The surface this binder covers on its target, a DUF2195 family protein from Zoogloeaceae, combines an extended loop near the amino terminus, neighboring strands with the turn between them, and a loop from later in the chain. The binder is a nanobody that meets it mainly through CDR3.

Target: MLGAVFLSTACAAVDGPVMPLPAMDNRLADCVDLVPRSLRVEHGSLWLDADATVIQPIGACGCVSAMAGYHSLVLQGGRQILLHRGEVNLKSGGLKAFDLGAVGADGDARTLRLMCAGPR

Starting nanobody: DVQLVESGGGLVQPGGSLRLSCAASGDISGIVITGWYRQAPGKQRELVATIDIGGYLNYADSVKGRFTISRDNAKNTVYLQMNSLRPEDTAVYYCNALKSPSPLRFLFYWGQGTLVTVSS

The two are predicted to dock like this:
Amino acid sequence: MLGAVFLSTACAAVDGPVMPLPAMDNRLADCVDLVPRSLRVEHGSLWLDADATVIQPIGACGCVSAMAGYHSLVLQGGRQILLHRGEVNLKSGGLKAFDLGAVGADGDARTLRLMCAGPR
Amino acid sequence: DVQLVESGGGLVQPGGSLRLSCAASGDISGIVITGWYRQAPGKQRELVATIDIGGYLNYADSVKGRFTISRDNAKNTVYLQMNSLRPEDTAVYYCNALKSPSPLRFLFYWGQGTLVTVSS
């Protein structure tokens, strides 16, 4: 049987590089559990929506209020760089939104760090 | 699969203007943000401007007031109008698009780049 010599392998479509999911650095894990649900782009920023389950009030983790702080960090050239900081209300659970900062086009690894809000 | 083709680069004197174009083709449904990045010799690639699916614009501080990003949906083309060009704007300019095929999955695509040289 004649085998067709074709360059079908050269014509196969390939998806572009996959953006890594943000790593979760949850410093309040004894009080709150976060489960990522979606990533979206809004106003040029990358947003993470995550389900928060409040195990116990974050005061038990040393926070002074039910408002937690978060940092969006990116690893560039071996250094963590702060892209954005914000606050999230953890008085009750449910879907929470985290602004991760400007969309990164090169797929740099991001970390979402959750901690007590405070004077710093 | 998405293909991005840039055009419009060239040599220009300081204070001059150029207009870059990025034509998108292929399976362009699901693109959520398109933008321009640049990389000068010996430097890391940096964001220049983005336009998201809702039409929100974002600019690097170094180009605000001089560069304008816009989109023609009928032509699936994004433009970068660069005015008041300076020698430090010399770089290869890349078009980038971010596509979201599912809630926790993002893919990104790059064009080939177009060289902009600002020199007397």

Every structure and binding effect here is computed, not measured. Numbering runs sequentially along each chain rather than by an antibody scheme. Each step is made on the current lead and compared with it.

Q: Binder Phe106 and Phe108, in CDR3, form backbone hydrogen bonds with target Met19 and Pro17 respectively, and both rest against Met19. Does F106K+F108D damage the interface?

A: Yes, predicted binding suffers greatly, and the starting design stays. No reliable pose emerges; charges probably suit this greasy patch poorly.

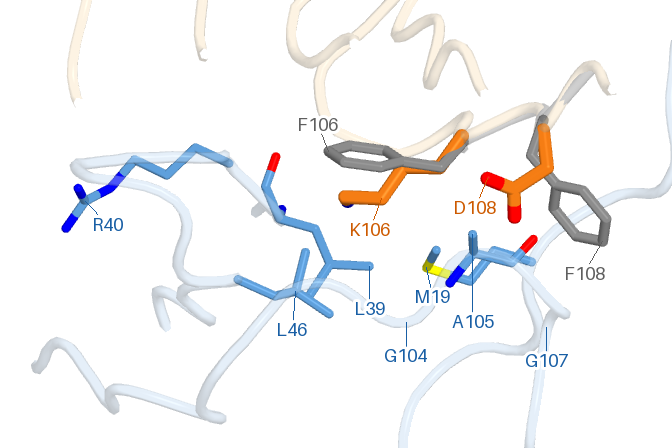
F106K+F108D overlaid on the earlier pose, with old side chains gray, new ones orange and target residues, including Met19 and Leu39, blue. In every panel, a dashed line is a polar contact in that particular model; the text follows the consensus of the predictions, so the two can differ.

Q: Binder Phe106 also touches target Leu39, Arg40, Val41 and Leu46. Does F106L+F108Y impair binding?

A: No, predicted binding improves, making this the current lead. Binder Leu106 keeps only target Met19 and Leu39, while binder Tyr108 adds target Ala105 and a hydrogen bond to the Asp106 backbone. Either substitution could be responsible.

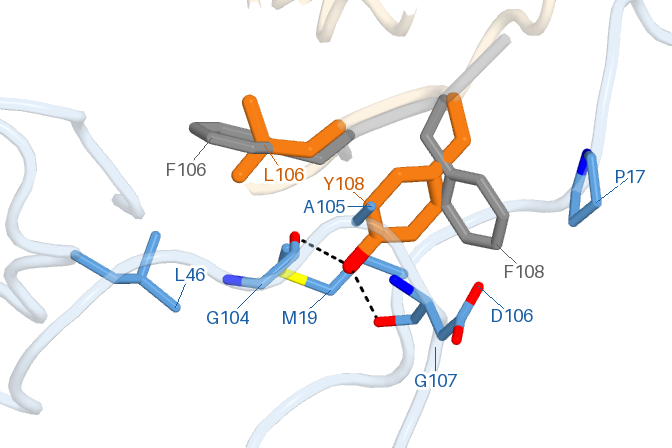
F106L+F108Y beside target Pro17, Met19, Ala105 and Asp106.

Q: Binder Pro103 meets target Ser38 and Leu39, and binder Tyr108 spans both target loops. Will the target be bound less tightly after P103Q+Y108R?

A: Yes, far less tightly, by prediction. Binder Gln103 only grazes the strand, and Arg108 loses target Pro17 and Met19, though it still touches target Asp106. Losing nonpolar packing at both sites may explain it.

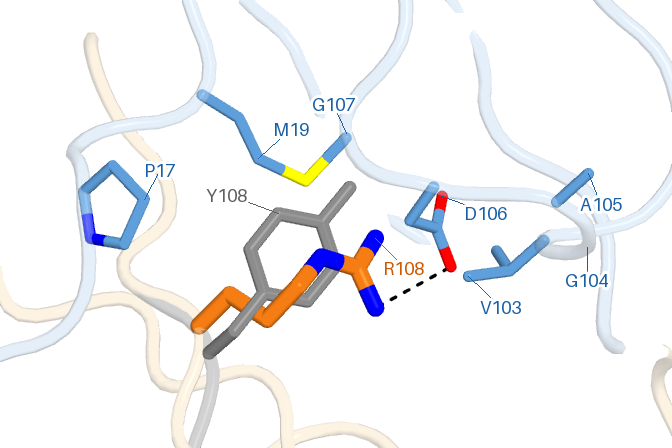
Y108R beside target Pro17, Met19 and Asp106.

Q: Binder Leu104 lies against target Leu21 and Pro36 through Ser38, and binder Tyr108 against target Pro17 and Met19. Would L104I+Y108T harm the interface?

A: Yes, binding likely suffers. The pose shifts, binder Ile104 scarcely reaches the strand, and Thr108 keeps only its backbone bond. Side chains that branch near the backbone may lack the reach needed here.

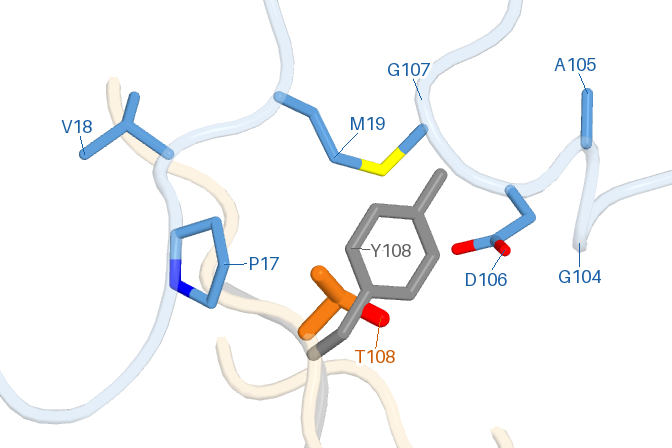
Y108T with target Pro17, Val18 and Met19.

Q: Binder Ile33, in CDR1, touches target Val41 and Val103, while binder Tyr108 hydrogen-bonds to target Asp106. Does I33L+Y108W weaken binding?

A: No, modelled binding improves, and both substitutions carry forward. Binder Leu33 keeps the same partners, while Trp108 extends to target Val103 and Gly104. The larger ring plausibly fills the space between the loops better, though its effect is not isolated.

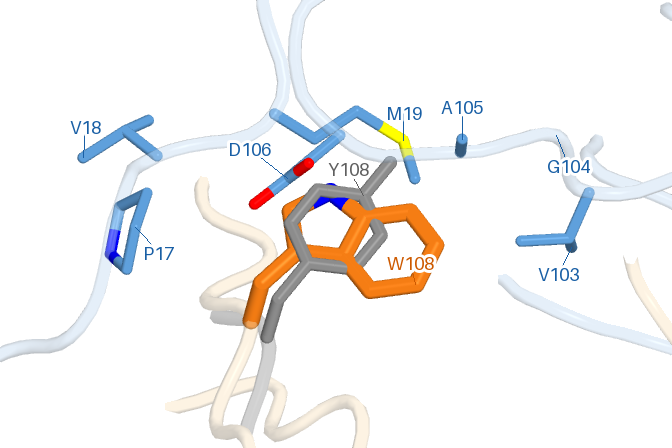
Y108W among target Pro17, Met19, Val103 and Gly104.

Q: Binder Ser102 has no lasting target contact, and binder Arg105 forms a salt bridge with target Asp15. Will the hold be looser after S102A+R105E?

A: Yes, it is predicted to loosen. Neither new residue steadily contacts the target. Reversing the charge removes the bridge and may repel Asp15.

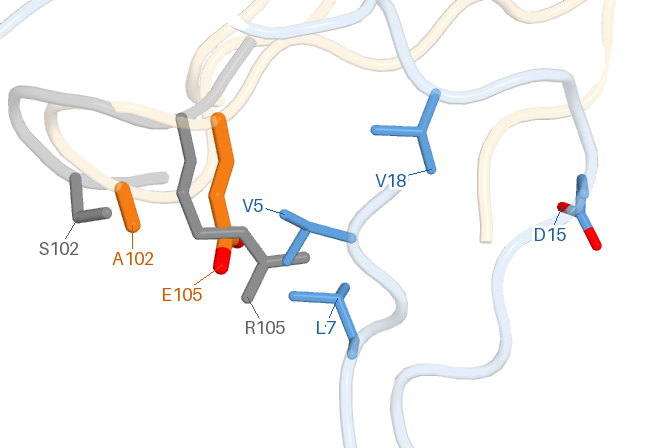
S102A+R105E with target Asp15 and Val18.

Q: Binder Thr34, in CDR1, has no regular target partner, while binder Leu107 leans on target Asp15 and Val18. Does T34N+L107K damage the interface?

A: No, binding likely holds about level, and the current lead stays. Binder Asn34 remains unengaged; Lys107 keeps both contacts and adds a salt bridge to target Asp15. Hydrogen bonds lost by framework Tyr37 and Trp110 may offset that gain.

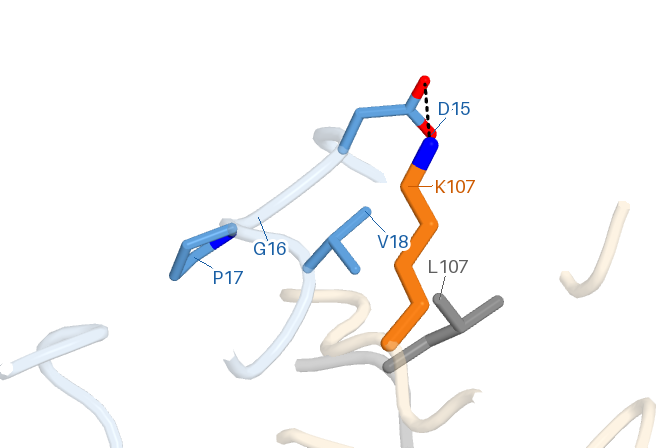
L107K beside target Asp15 and Val18.

Q: Binder Leu106 pairs its backbone with target Met19, and binder Leu107 covers target Val18. Does L106G+L107P impair binding?

A: Yes, predicted binding is severely impaired, with no dependable placement of the binder. Glycine removes a side chain and proline constrains the backbone, which together probably disrupt pairing with the target loop.

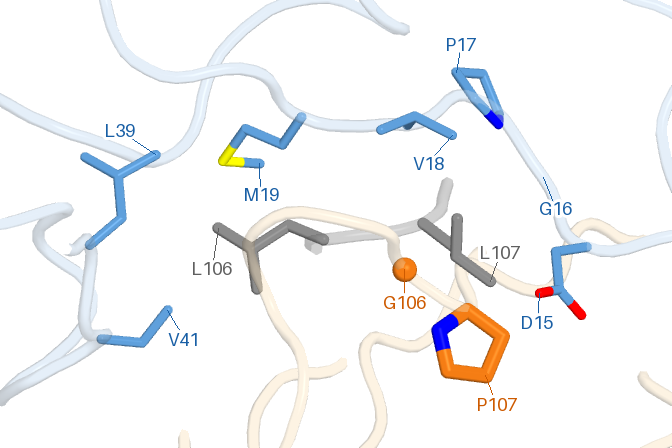
L106G+L107P with target Val18, Met19 and Leu39.

Q: Binder Leu33 and Trp108 both touch target Val103, and Trp108 also covers target Pro17 and Met19. Will the target be held less tightly after L33V+W108T?

A: Yes, much less tightly in the model. Binder Val33 loses steady contact, and Thr108 retains only hydrogen bonds to target Pro17. The smaller side chains presumably leave nonpolar surface uncovered.

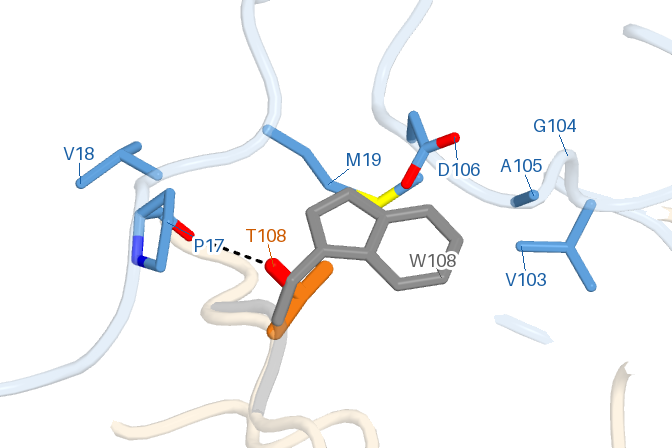
W108T among target Pro17, Met19 and Val103.

Q: Binder Asn58, in CDR2, makes no persistent contact; binder Pro103 sits on target Ser38 and bonds to the Leu39 backbone. Would N58Q+P103L hurt the interface?

A: Yes, binding likely weakens. Binder Gln58 brushes target Gly44, and binder Leu103 preserves proline's contacts, so the contacts do not explain the loss. Proline's rigidity may help shape CDR3.

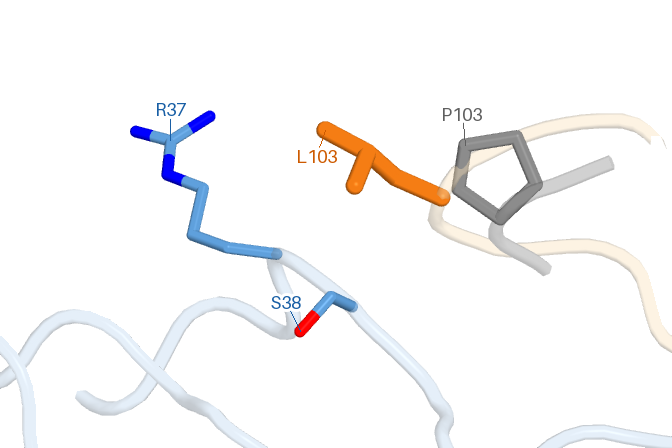
P103L beside target Arg37 and Ser38.

Q: Binder Leu104 rests along target Pro36 through Ser38, and binder Trp108 bridges the target loops. Does L104I+W108F compromise binding?

A: Yes, computed binding falls sharply. Binder Ile104 only skims target Ser38, and binder Phe108 loses target Val103 through Ala105. Binder Pro103 also lets go of the strand, as in the earlier step containing L104I, suggesting that leucine's shape matters.

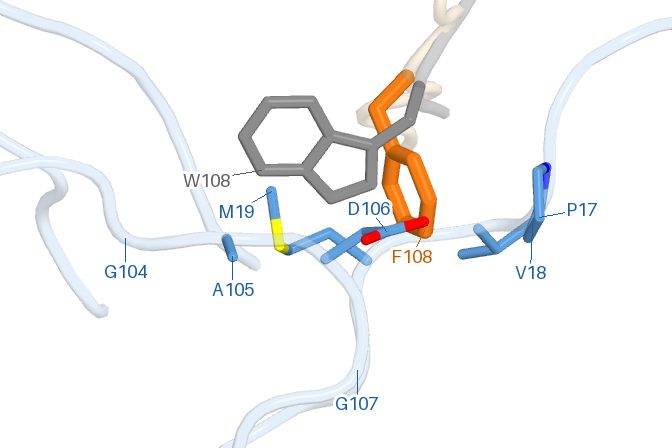
W108F with target Pro17, Met19 and Asp106.

Q: Binder Pro101, in CDR3, has no stable target contact, while binder Leu107 touches target Asp15 and Val18. Will the target be bound less tightly after P101L+L107K?

A: No, more tightly by prediction, and this becomes the current lead. Binder Lys107 forms a salt bridge with target Asp15, as does framework Arg45 with target Asp106. Binder Leu101 stays unengaged. Since L107K brings no net gain alongside T34N, the accompanying substitution seems to matter, perhaps through loop shape.

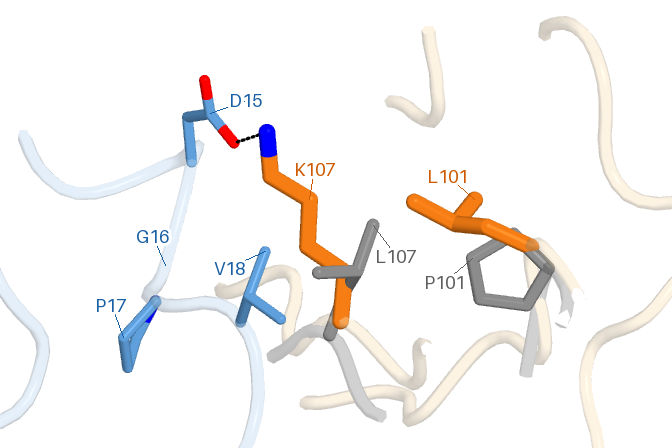
P101L+L107K near target Asp15 and Val18, with the old binder overlaid on the new pose.

Q: Binder Lys107 now pairs with target Asp15, and binder Trp108 reaches from target Gly16 across to Val103. Does K107E+W108Y damage the interface?

A: Yes, binding is expected to suffer. Binder Glu107 puts a negative charge near target Asp15, and binder Tyr108 gives up target Gly16 and Val103. Repulsion and the smaller ring may both contribute.

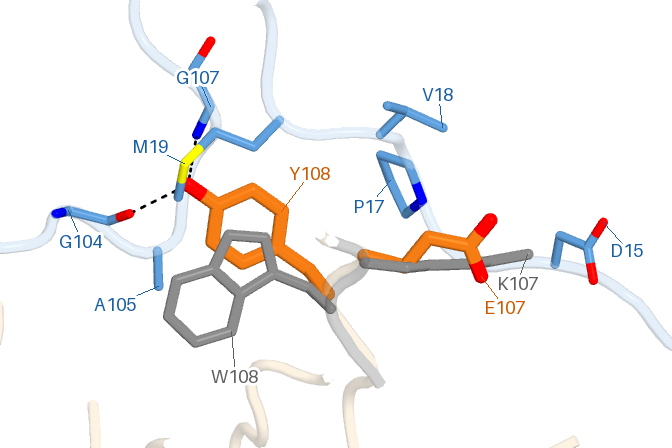
K107E+W108Y beside target Asp15, Pro17 and Met19.

Q: Binder Asp52, in CDR2, hydrogen-bonds to the backbone of target His43 and Gly44; binder Leu98, in CDR3, touches target Met19. Does D52M+L98Q impair binding?

A: Yes, predicted binding drops steeply, and the pose is too uncertain to read. Methionine probably cannot replace aspartate's hydrogen bonds, and glutamine brings polarity to a nonpolar contact.

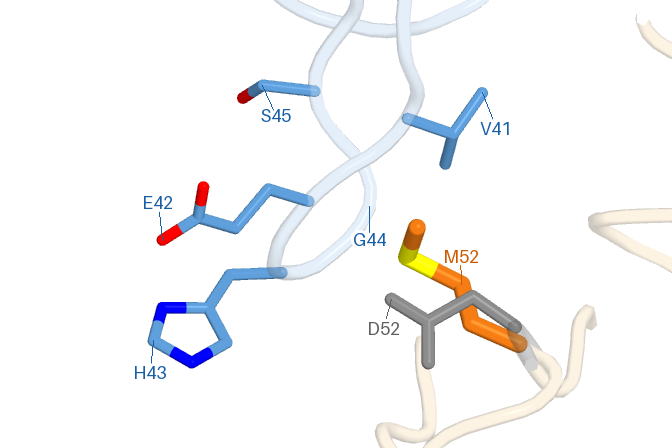
D52M overlaid on the earlier pose, near target His43 and Gly44.

Q: Binder Leu104 nestles against target Leu21 and Pro36 through Ser38, while binder Lys107 engages target Asp15. Will the grip slacken after L104D+K107F?

A: Yes, greatly, according to the prediction. Binder Asp104 hardly meets the strand, and Phe107 keeps target Val18 without the salt bridge. Lost hydrophobic packing and lost charge pairing are both plausible causes.

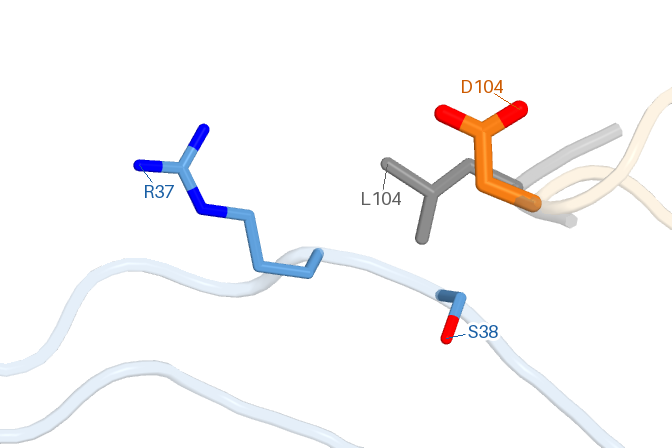
L104D near target Arg37 and Ser38, with the old binder overlaid on the new pose.

Q: Binder Leu98 and Leu106 both press on target Met19. Would L98T+L106I harm the interface?

A: Yes, binding likely suffers badly. Binder Ile106 retains leucine's contacts, but Thr98 leaves target Met19 and only grazes Val41 and Val103. That points toward binder position 98 without proving it.

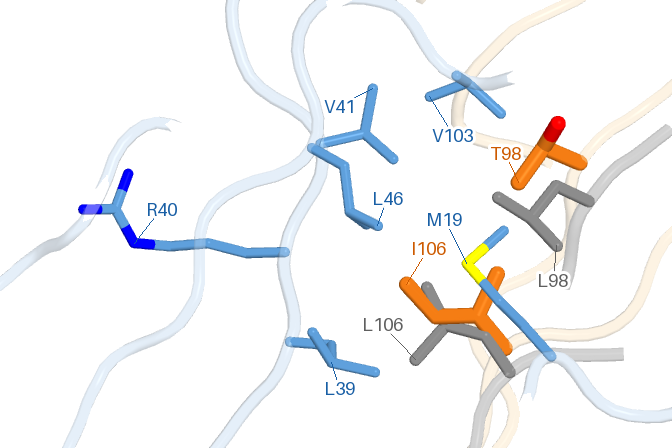
L98T+L106I among target Met19, Leu39, Val41 and Val103.

The best design overall carries I33L+P101L+F106L+L107K+F108W. Its interface is confidently modelled, and its predicted binding is far better than that of the starting nanobody.

Final nanobody: DVQLVESGGGLVQPGGSLRLSCAASGDISGIVLTGWYRQAPGKQRELVATIDIGGYLNYADSVKGRFTISRDNAKNTVYLQMNSLRPEDTAVYYCNALKSLSPLRLKWYWGQGTLVTVSS

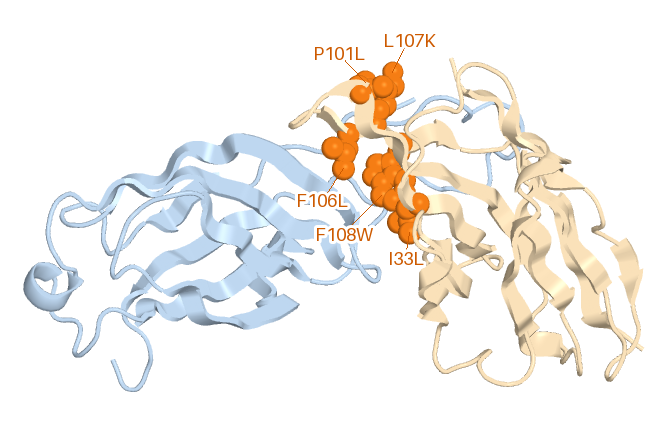
The final complex, with the target pale blue, the binder pale orange and side chains that differ from the start as orange spheres.

What does this target want from a binder? Because the substitutions come in pairs, preferences at single positions are inferences. The predictions favor a CDR3 whose backbone pairs with target Pro17, Met19 and Leu39, with a large aromatic at binder position 108, preferably tryptophan, spanning the target loops. They favor leucines at binder positions 98 and 106 around target Met19, binder Pro103 and Leu104 against the strand, and binder Leu33 against target Val103.

Around that nonpolar core, the favored designs place positive charge near target Asp15 and keep binder Asp52 at the target's His43 and Gly44 turn. The predictions argue against charged or much smaller side chains in the core, acids near target Asp15, isoleucine at binder position 104, and glycine with proline at binder positions 106 and 107.